The target was the protein-export chaperone SecB from Bacillaceae.

Target sequence: MAGLIFEDYIVKELFFKKNIDFNQTDSVNLSTNFQCRISIQEVYATVELTCTLGELEDKASPFAIKVVLEGKFEFNDRESEDVSFESYLLNNAIAILFPYLRMLISDLLSRSNEFPTLNLPVINVAKMLQENNSIKISYD

Starting minibinder sequence: MSPEEKRRAVEELLEEAQEFFAEYEDEGEALLFIEGYAQAGLHILRLLLDQPEVPYMSDEELDAVYRLIEAFDRLREEVRRRLQ

Folding the sequences together gives this model.
Amino acid sequence: MAGLIFEDYIVKELFFKKNIDFNQTDSVNLSTNFQCRISIQEVYATVELTCTLGELEDKASPFAIKVVLEGKFEFNDRESEDVSFESYLLNNAIAILFPYLRMLISDLLSRSNEFPTLNLPVINVAKMLQENNSIKISYD
Amino acid sequence: MSPEEKRRAVEELLEEAQEFFAEYEDEGEALLFIEGYAQAGLHILRLLLDQPEVPYMSDEELDAVYRLIEAFDRLREEVRRRLQ
Repeated sequence: MAGLIFEDYIVKELFFKKNIDFNQTDSVNLSTNFQCRISIQEVYATVELTCTLGELEDKASPFAIKVVLEGKFEFNDRESEDVSFESYLLNNAIAILFPYLRMLISDLLSRSNEFPTLNLPVINVAKMLQENNSIKISYD
Repeated sequence: MSPEEKRRAVEELLEEAQEFFAEYEDEGEALLFIEGYAQAGLHILRLLLDQPEVPYMSDEELDAVYRLIEAFDRLREEVRRRLQ
């Protein structure tokens, strides 16, 4: 399956901040949000995957994390087996980037030396993003 | 983080990909997702093998890494077969 070529990724944002207003009298609330931006130019594309975890305005949230990754991909039309470039980007490319996103979040929490390591849920993130209309595609 | 933590993270990716394959092997979009997981796992393992700590790893530790590589390669071959 050589229809999609992954070149490399970069980390555009890596953010952690402890919530000094956190109130530990009740249950912890740690909201999770994913977003994706795909920019296509002919046979080239970038896929930007964003995850936010927690929020500082919520006193039930012990911290806030934001990670932004951007992967670069190329479509090999001759090896695509009738699968569109968009289908590769929406499913395969997001799956390539998600493990790196998950490892970065785990690493940030580990480096805080205060909070336990947290694994993101075991889900098909690509399908979740599509069902939530959280993917934006633009063409050049 | 550490080589051990990276190897464990990759083991989780393999388990997740195998579970997805067992459940969704007849769905083309899911197969593309599974292939992406496998590609990420292989990339992480290749980077791990390029670390300066590798000469100090035991034969058992190295065997574990290579078995993971083989398992991901087998999964990618099966996914490709199903997509054809």

All structures and changes in binding described here were computed, not measured.

## Round 1: E29D+L32K+E35K

E29D+L32K+E35K was predicted to impair binding severely. In the binder's second helix, Glu29 and Leu32 had rested against target Asn91, Leu32 also covered target Ser87 and Tyr88, and Glu35 hydrogen-bonded to target Asn92. The variant could not be placed reliably. The lysines may have disrupted both packing and hydrogen bonding, and the starting design remained the current lead.

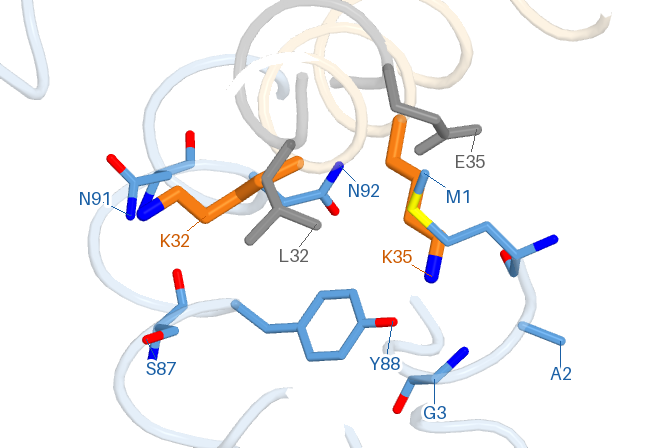
L32K and E35K overlaid on the earlier pose near target Tyr88 and Asn92, with old side chains gray, new ones orange and target residues blue. Dashes in these pictures mark polar contacts in a single prediction; the text goes by what most predictions agree on, which may be fewer bonds.

## Round 2: A9R+L13S

With A9R+L13S, predicted affinity decreased sharply. In the binder's first helix, Ala9 had lacked a stable contact, while Leu13 lay against target Pro99. No dependable complex emerged, perhaps because serine removed nonpolar surface or arginine added too much bulk.

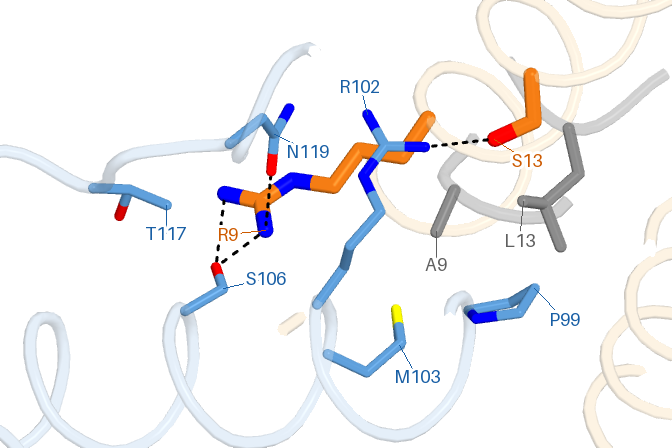
A9R and L13S with target Pro99, Arg102 and Met103.

## Round 3: L13N+E29T

L13N+E29T was predicted to be strongly deleterious. It altered the residues facing target Pro99 and Asn91 and left the binding mode uncertain. Two polar replacements of binder Leu13 had now fared poorly, suggesting that Pro99 prefers a hydrophobic partner, although neither was tested alone.

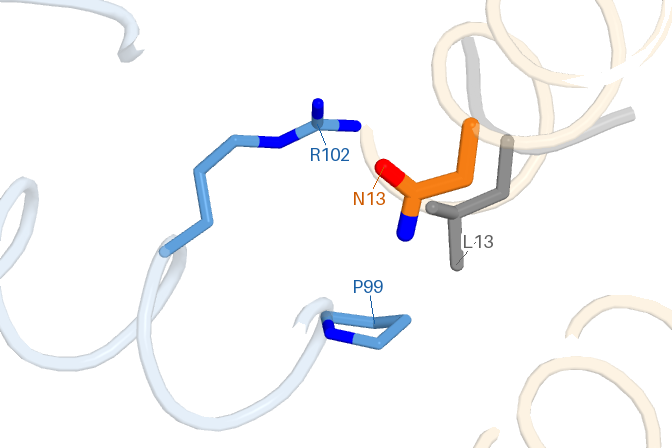
L13N superimposed on the earlier pose beside target Pro99 and Arg102.

## Round 4: E12Q+A40G

E12Q+A40G was predicted to strengthen binding, and the variant became the current lead. Binder position 12 traded a marginal contact with target Asn119 for one with Arg102. Gly40 only grazed target Ile96 and Pro99, where alanine had packed.

Elsewhere, binder Tyr37 left target Ala95 and hydrogen-bonded to Arg102, and binder Ile44 reached target Pro99. Binder His43 met target Tyr9 but lost its hydrogen bond to Tyr100. Removing a methyl group may have let the helix settle differently, though either substitution could have contributed.

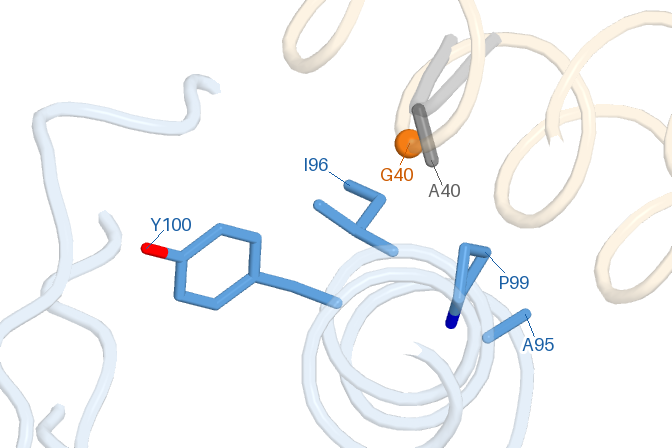
A40G opposite target Ile96 and Pro99.

## Round 5: F20L+G36A

The F20L+G36A variant was predicted to bind far more weakly. Binder Phe20 had covered target Val122 and Ile123, while Gly36 lay just within reach of target Asn92, Ala95 and Ile96. Without a trustworthy model of the complex, lost aromatic packing and crowding by the new methyl group were both plausible causes.

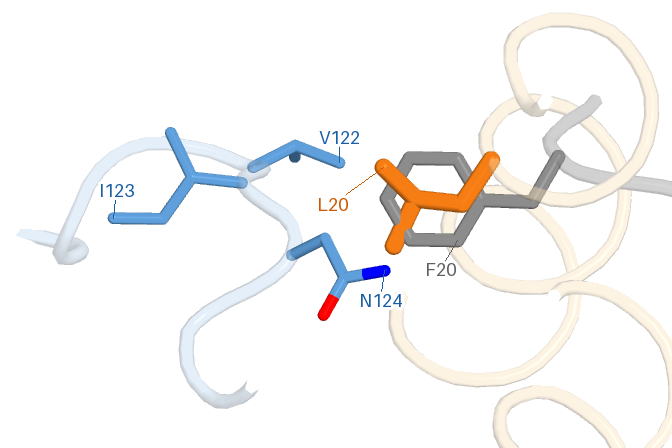
F20L placed on the earlier pose near target Val122, Ile123 and Asn124.

## Round 6: Q39S+H43L

Predicted affinity increased with Q39S+H43L, and both substitutions were carried forward. Binder Ser39 made less contact with target Ile96 than glutamine had. Leu43 kept histidine's partners, target Phe6 and Tyr9, whose rings may be better suited to a fully nonpolar neighbour. Binder Leu47 also gained contact with target Tyr100, and binder Met1 with target Ser106. The two substitutions' effects could not be separated.

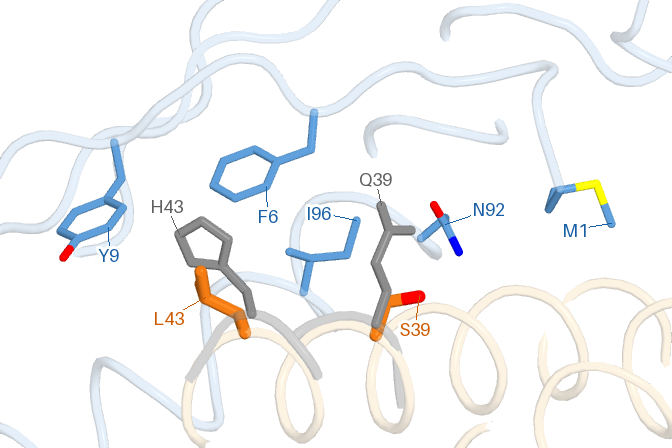
H43L and Q39S with target Phe6, Tyr9 and Ile96.

## Round 7: E23I+I44V

E23I+I44V was predicted to weaken binding. Unlike the glutamate, binder Ile23 reached target Val122, Ile123 and Asn124, but binder Phe33 lost target Asn124, Val125 and Ala126. Val44 retained target Pro99, Tyr100 and Met103 with a smaller side chain. The new packing may have displaced more useful contacts, or valine may have filled its site less well.

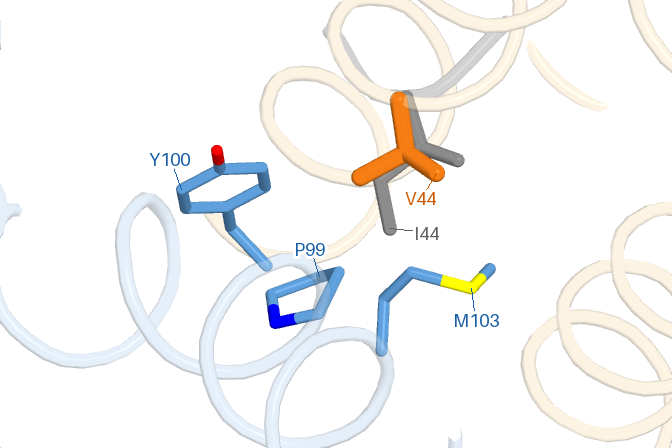
I44V against target Pro99, Tyr100 and Met103.

## Round 8: L13V+F33L

L13V+F33L brought a large decrease in predicted affinity. Binder Val13 kept target Pro99 and added Val122. However, Phe33 had spanned target Ala95, Asn124, Val125 and Ala126, and leucine held only Asn124, suggesting that this site needs a broad ring. Target Arg102 also lost its salt bridge to binder Glu16 and its hydrogen bond to binder Tyr37.

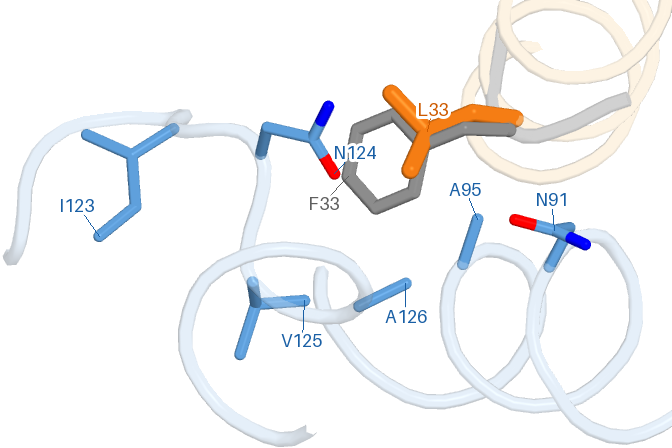
F33L among target Ala95, Asn124, Val125 and Ala126.

## Round 9: L32Y+Q84E

L32Y+Q84E was predicted to be highly deleterious, and no convincing bound arrangement was found. Binder Leu32 had fitted against target Tyr88 and Asn91, whereas Gln84 merely brushed target Glu81. Tyrosine may have been too bulky, or the new glutamate may have repelled Glu81.

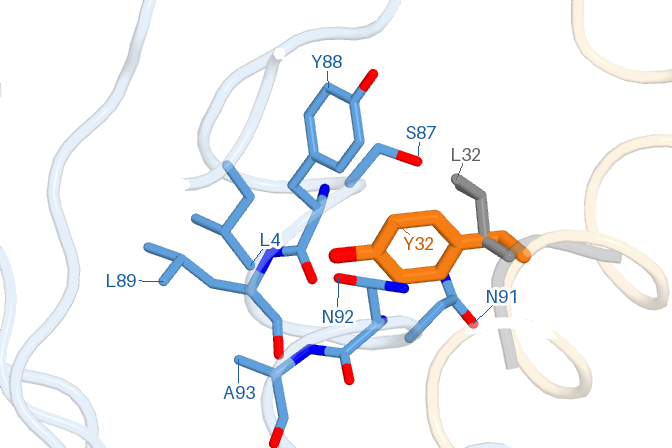
L32Y overlaid on the earlier pose near target Tyr88, Asn91 and Asn92.

## Round 10: F33Y+R80L

F33Y+R80L was predicted to weaken binding greatly. Binder Tyr33 kept most of phenylalanine's packing and added hydrogen bonds to the backbone of target Ile123 and Val125. Meanwhile, binder positions 80 and 83 both lost contact with target Met1, and Leu80 only skimmed target Ala2. That loss may have outweighed the new bonds.

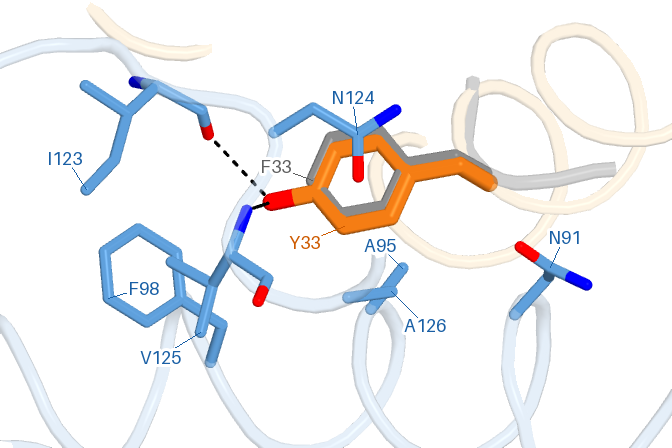
F33Y beside target Ile123, Asn124 and Val125.

## Round 11: F20Y+F33Y+Q84S

F20Y+F33Y+Q84S was predicted to be roughly neutral, so the current lead stood. Where binder Phe20 had only grazed target Asn124, Tyr20 hydrogen-bonded to it and also lay against Ile123. Tyr33 again made its two bonds to the target backbone. Possibly offsetting these gains, Ser84 lost the faint contact with target Glu81, and binder Glu16 left target Val122. Tyr33 was evidently tolerated when accompanied by Tyr20 and Arg80.

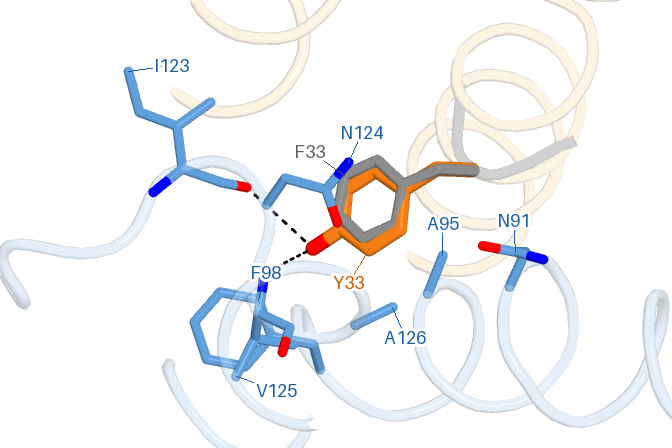
F33Y with target Ala95 and Ile123 through Ala126.

## Round 12: F20Y+F33Y+G41A

The F20Y+F33Y+G41A variant was predicted to bind more tightly and became the current lead. Both tyrosines repeated their contacts from round 11. Binder Ala41 lightly touched target Pro99, where glycine had made no stable contact. Binder Leu13 gained target Arg102, although binder Arg80 lost target Met1.

This design differed from the previous variant in having Ala41 and keeping Gln84. Alanine may have stabilized the helix, but either difference could have mattered.

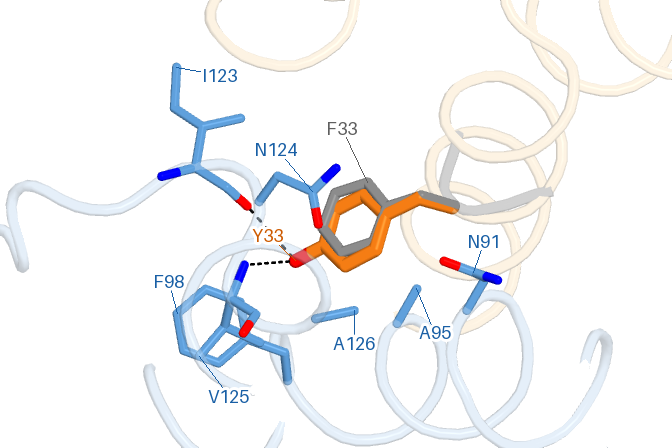
F33Y near target Phe98, Ile123 and Val125.

## Round 13: E29Q+L32N+Y37E

Predicted affinity decreased steeply with E29Q+L32N+Y37E, and the binder's position became uncertain. Binder Tyr37 had covered target Phe98 and Pro99 while bonding to Arg102, so glutamate probably put a charge against a nonpolar patch. The other substitutions could have disturbed packing at target Tyr88 and Asn91.

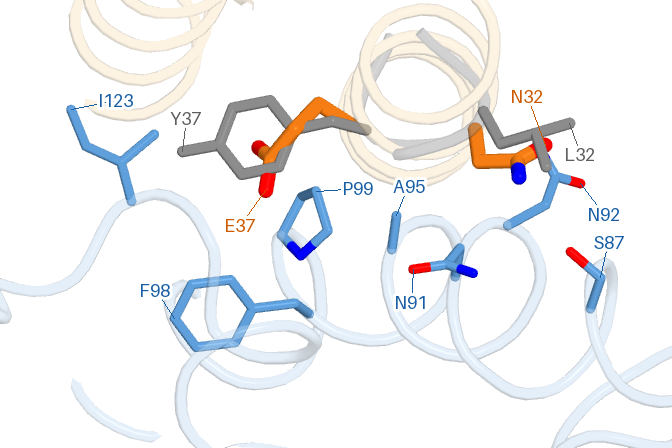
Y37E and L32N mapped onto the earlier pose near target Asn91, Phe98 and Pro99.

## Round 14: E5Q+L47Q+L83M

E5Q+L47Q+L83M left predicted affinity essentially unchanged and was not kept. Binder position 5 stayed in marginal contact with target Ser110, as did position 47 with target Tyr9 and Tyr100. Met83 met target Met1 just as leucine had. These positions appeared to tolerate changes that preserved their contacts.

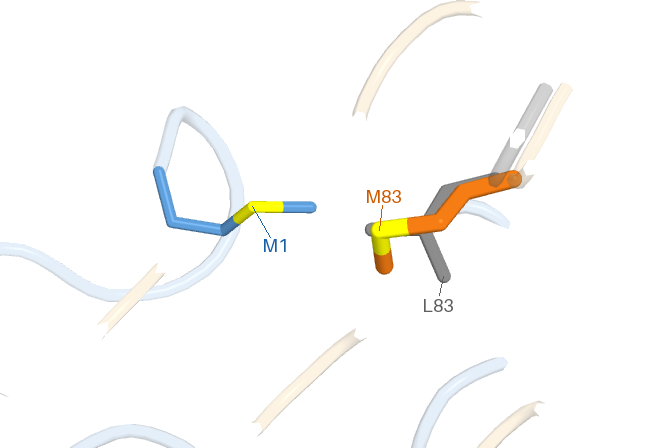
L83M next to target Met1.

## Round 15: A9E+Y33G+L83A

A9E+Y33G+L83A was predicted to impair binding drastically, yielding no reliable complex. Glycine removed the binder ring that had spanned target Ala95 and Ile123 through Ala126, along with its hydrogen bonds. Glu9 introduced charge where alanine had met target Met103, and Ala83 shortened a side chain facing target Met1. All three may have contributed.

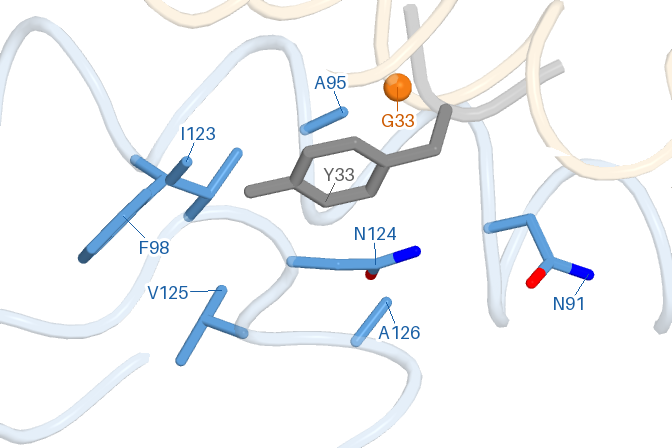
Y33G superimposed on the earlier pose beside target Ala95, Ile123 and Val125.

## Round 16: L32F+I44V

L32F+I44V was predicted to be deleterious. Binder Phe32 kept the backbone hydrogen bond to target Asn92 but contacted target Met1 and Val83 instead of Tyr88 and Asn91. Binder Glu29 also lost Asn91, suggesting that the ring fitted poorly in leucine's place. Val44 again kept isoleucine's partners, so the contacts did not explain any cost it carried.

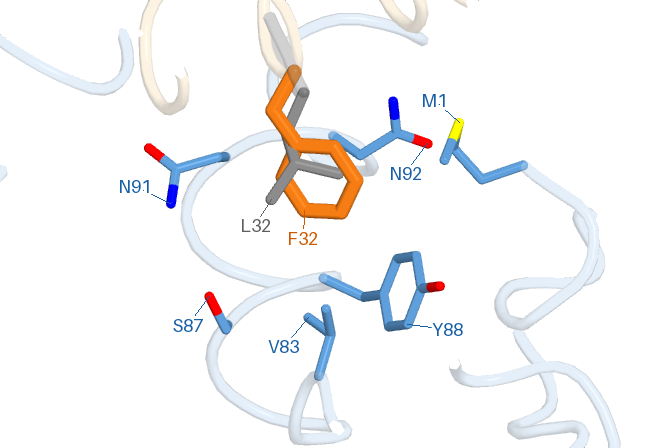
L32F among target Met1, Val83, Tyr88 and Asn91.

## The final design and its lessons

The best design came from round 12. It carried E12Q+F20Y+F33Y+Q39S+A40G+G41A+H43L and was predicted to bind far more tightly than the starting design, with a confidently modelled interface.

Final sequence: MSPEEKRRAVEQLLEEAQEYFAEYEDEGEALLYIEGYASGALLILRLLLDQPEVPYMSDEELDAVYRLIEAFDRLREEVRRRLQ

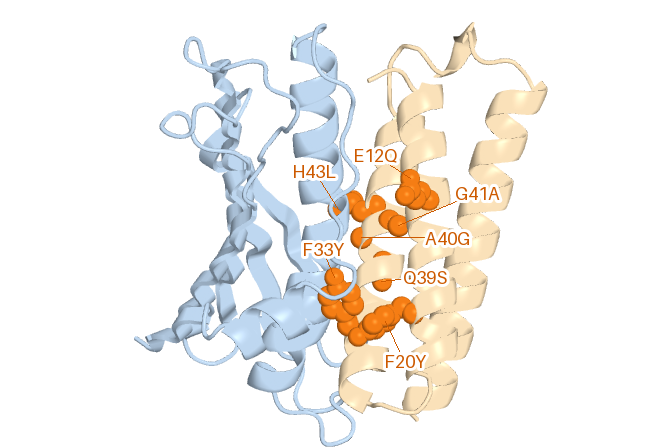
The final complex, with the target pale blue, the binder pale orange and side chains that differ from the start as orange spheres.

The predictions favored a hydrophobic centre, with binder Leu13, Tyr37 and Ile44 around target Pro99 and binder Leu43 against target Phe6 and Tyr9. Binder Leu32 suited target Tyr88 and Asn91, while leucine or methionine at position 83 covered target Met1. Small side chains at binder positions 36 and 39 to 41 accompanied the best fit.

Polar interactions surrounded this centre: binder Glu16 and Tyr37 held target Arg102, and binder Glu35 bonded to target Asn92. Tyrosines at binder positions 20 and 33 supplied both packing and hydrogen bonds along target Ile123 to Ala126, though added bonds did not guarantee higher predicted affinity.

Because substitutions always came in groups, the warnings were inferences. The predictions disfavored binders with polar residues at 13, charged, polar or aromatic residues at 32, no ring at 33 or 37, or valine at 44, as well as those that gave up the contact between position 83 and target Met1.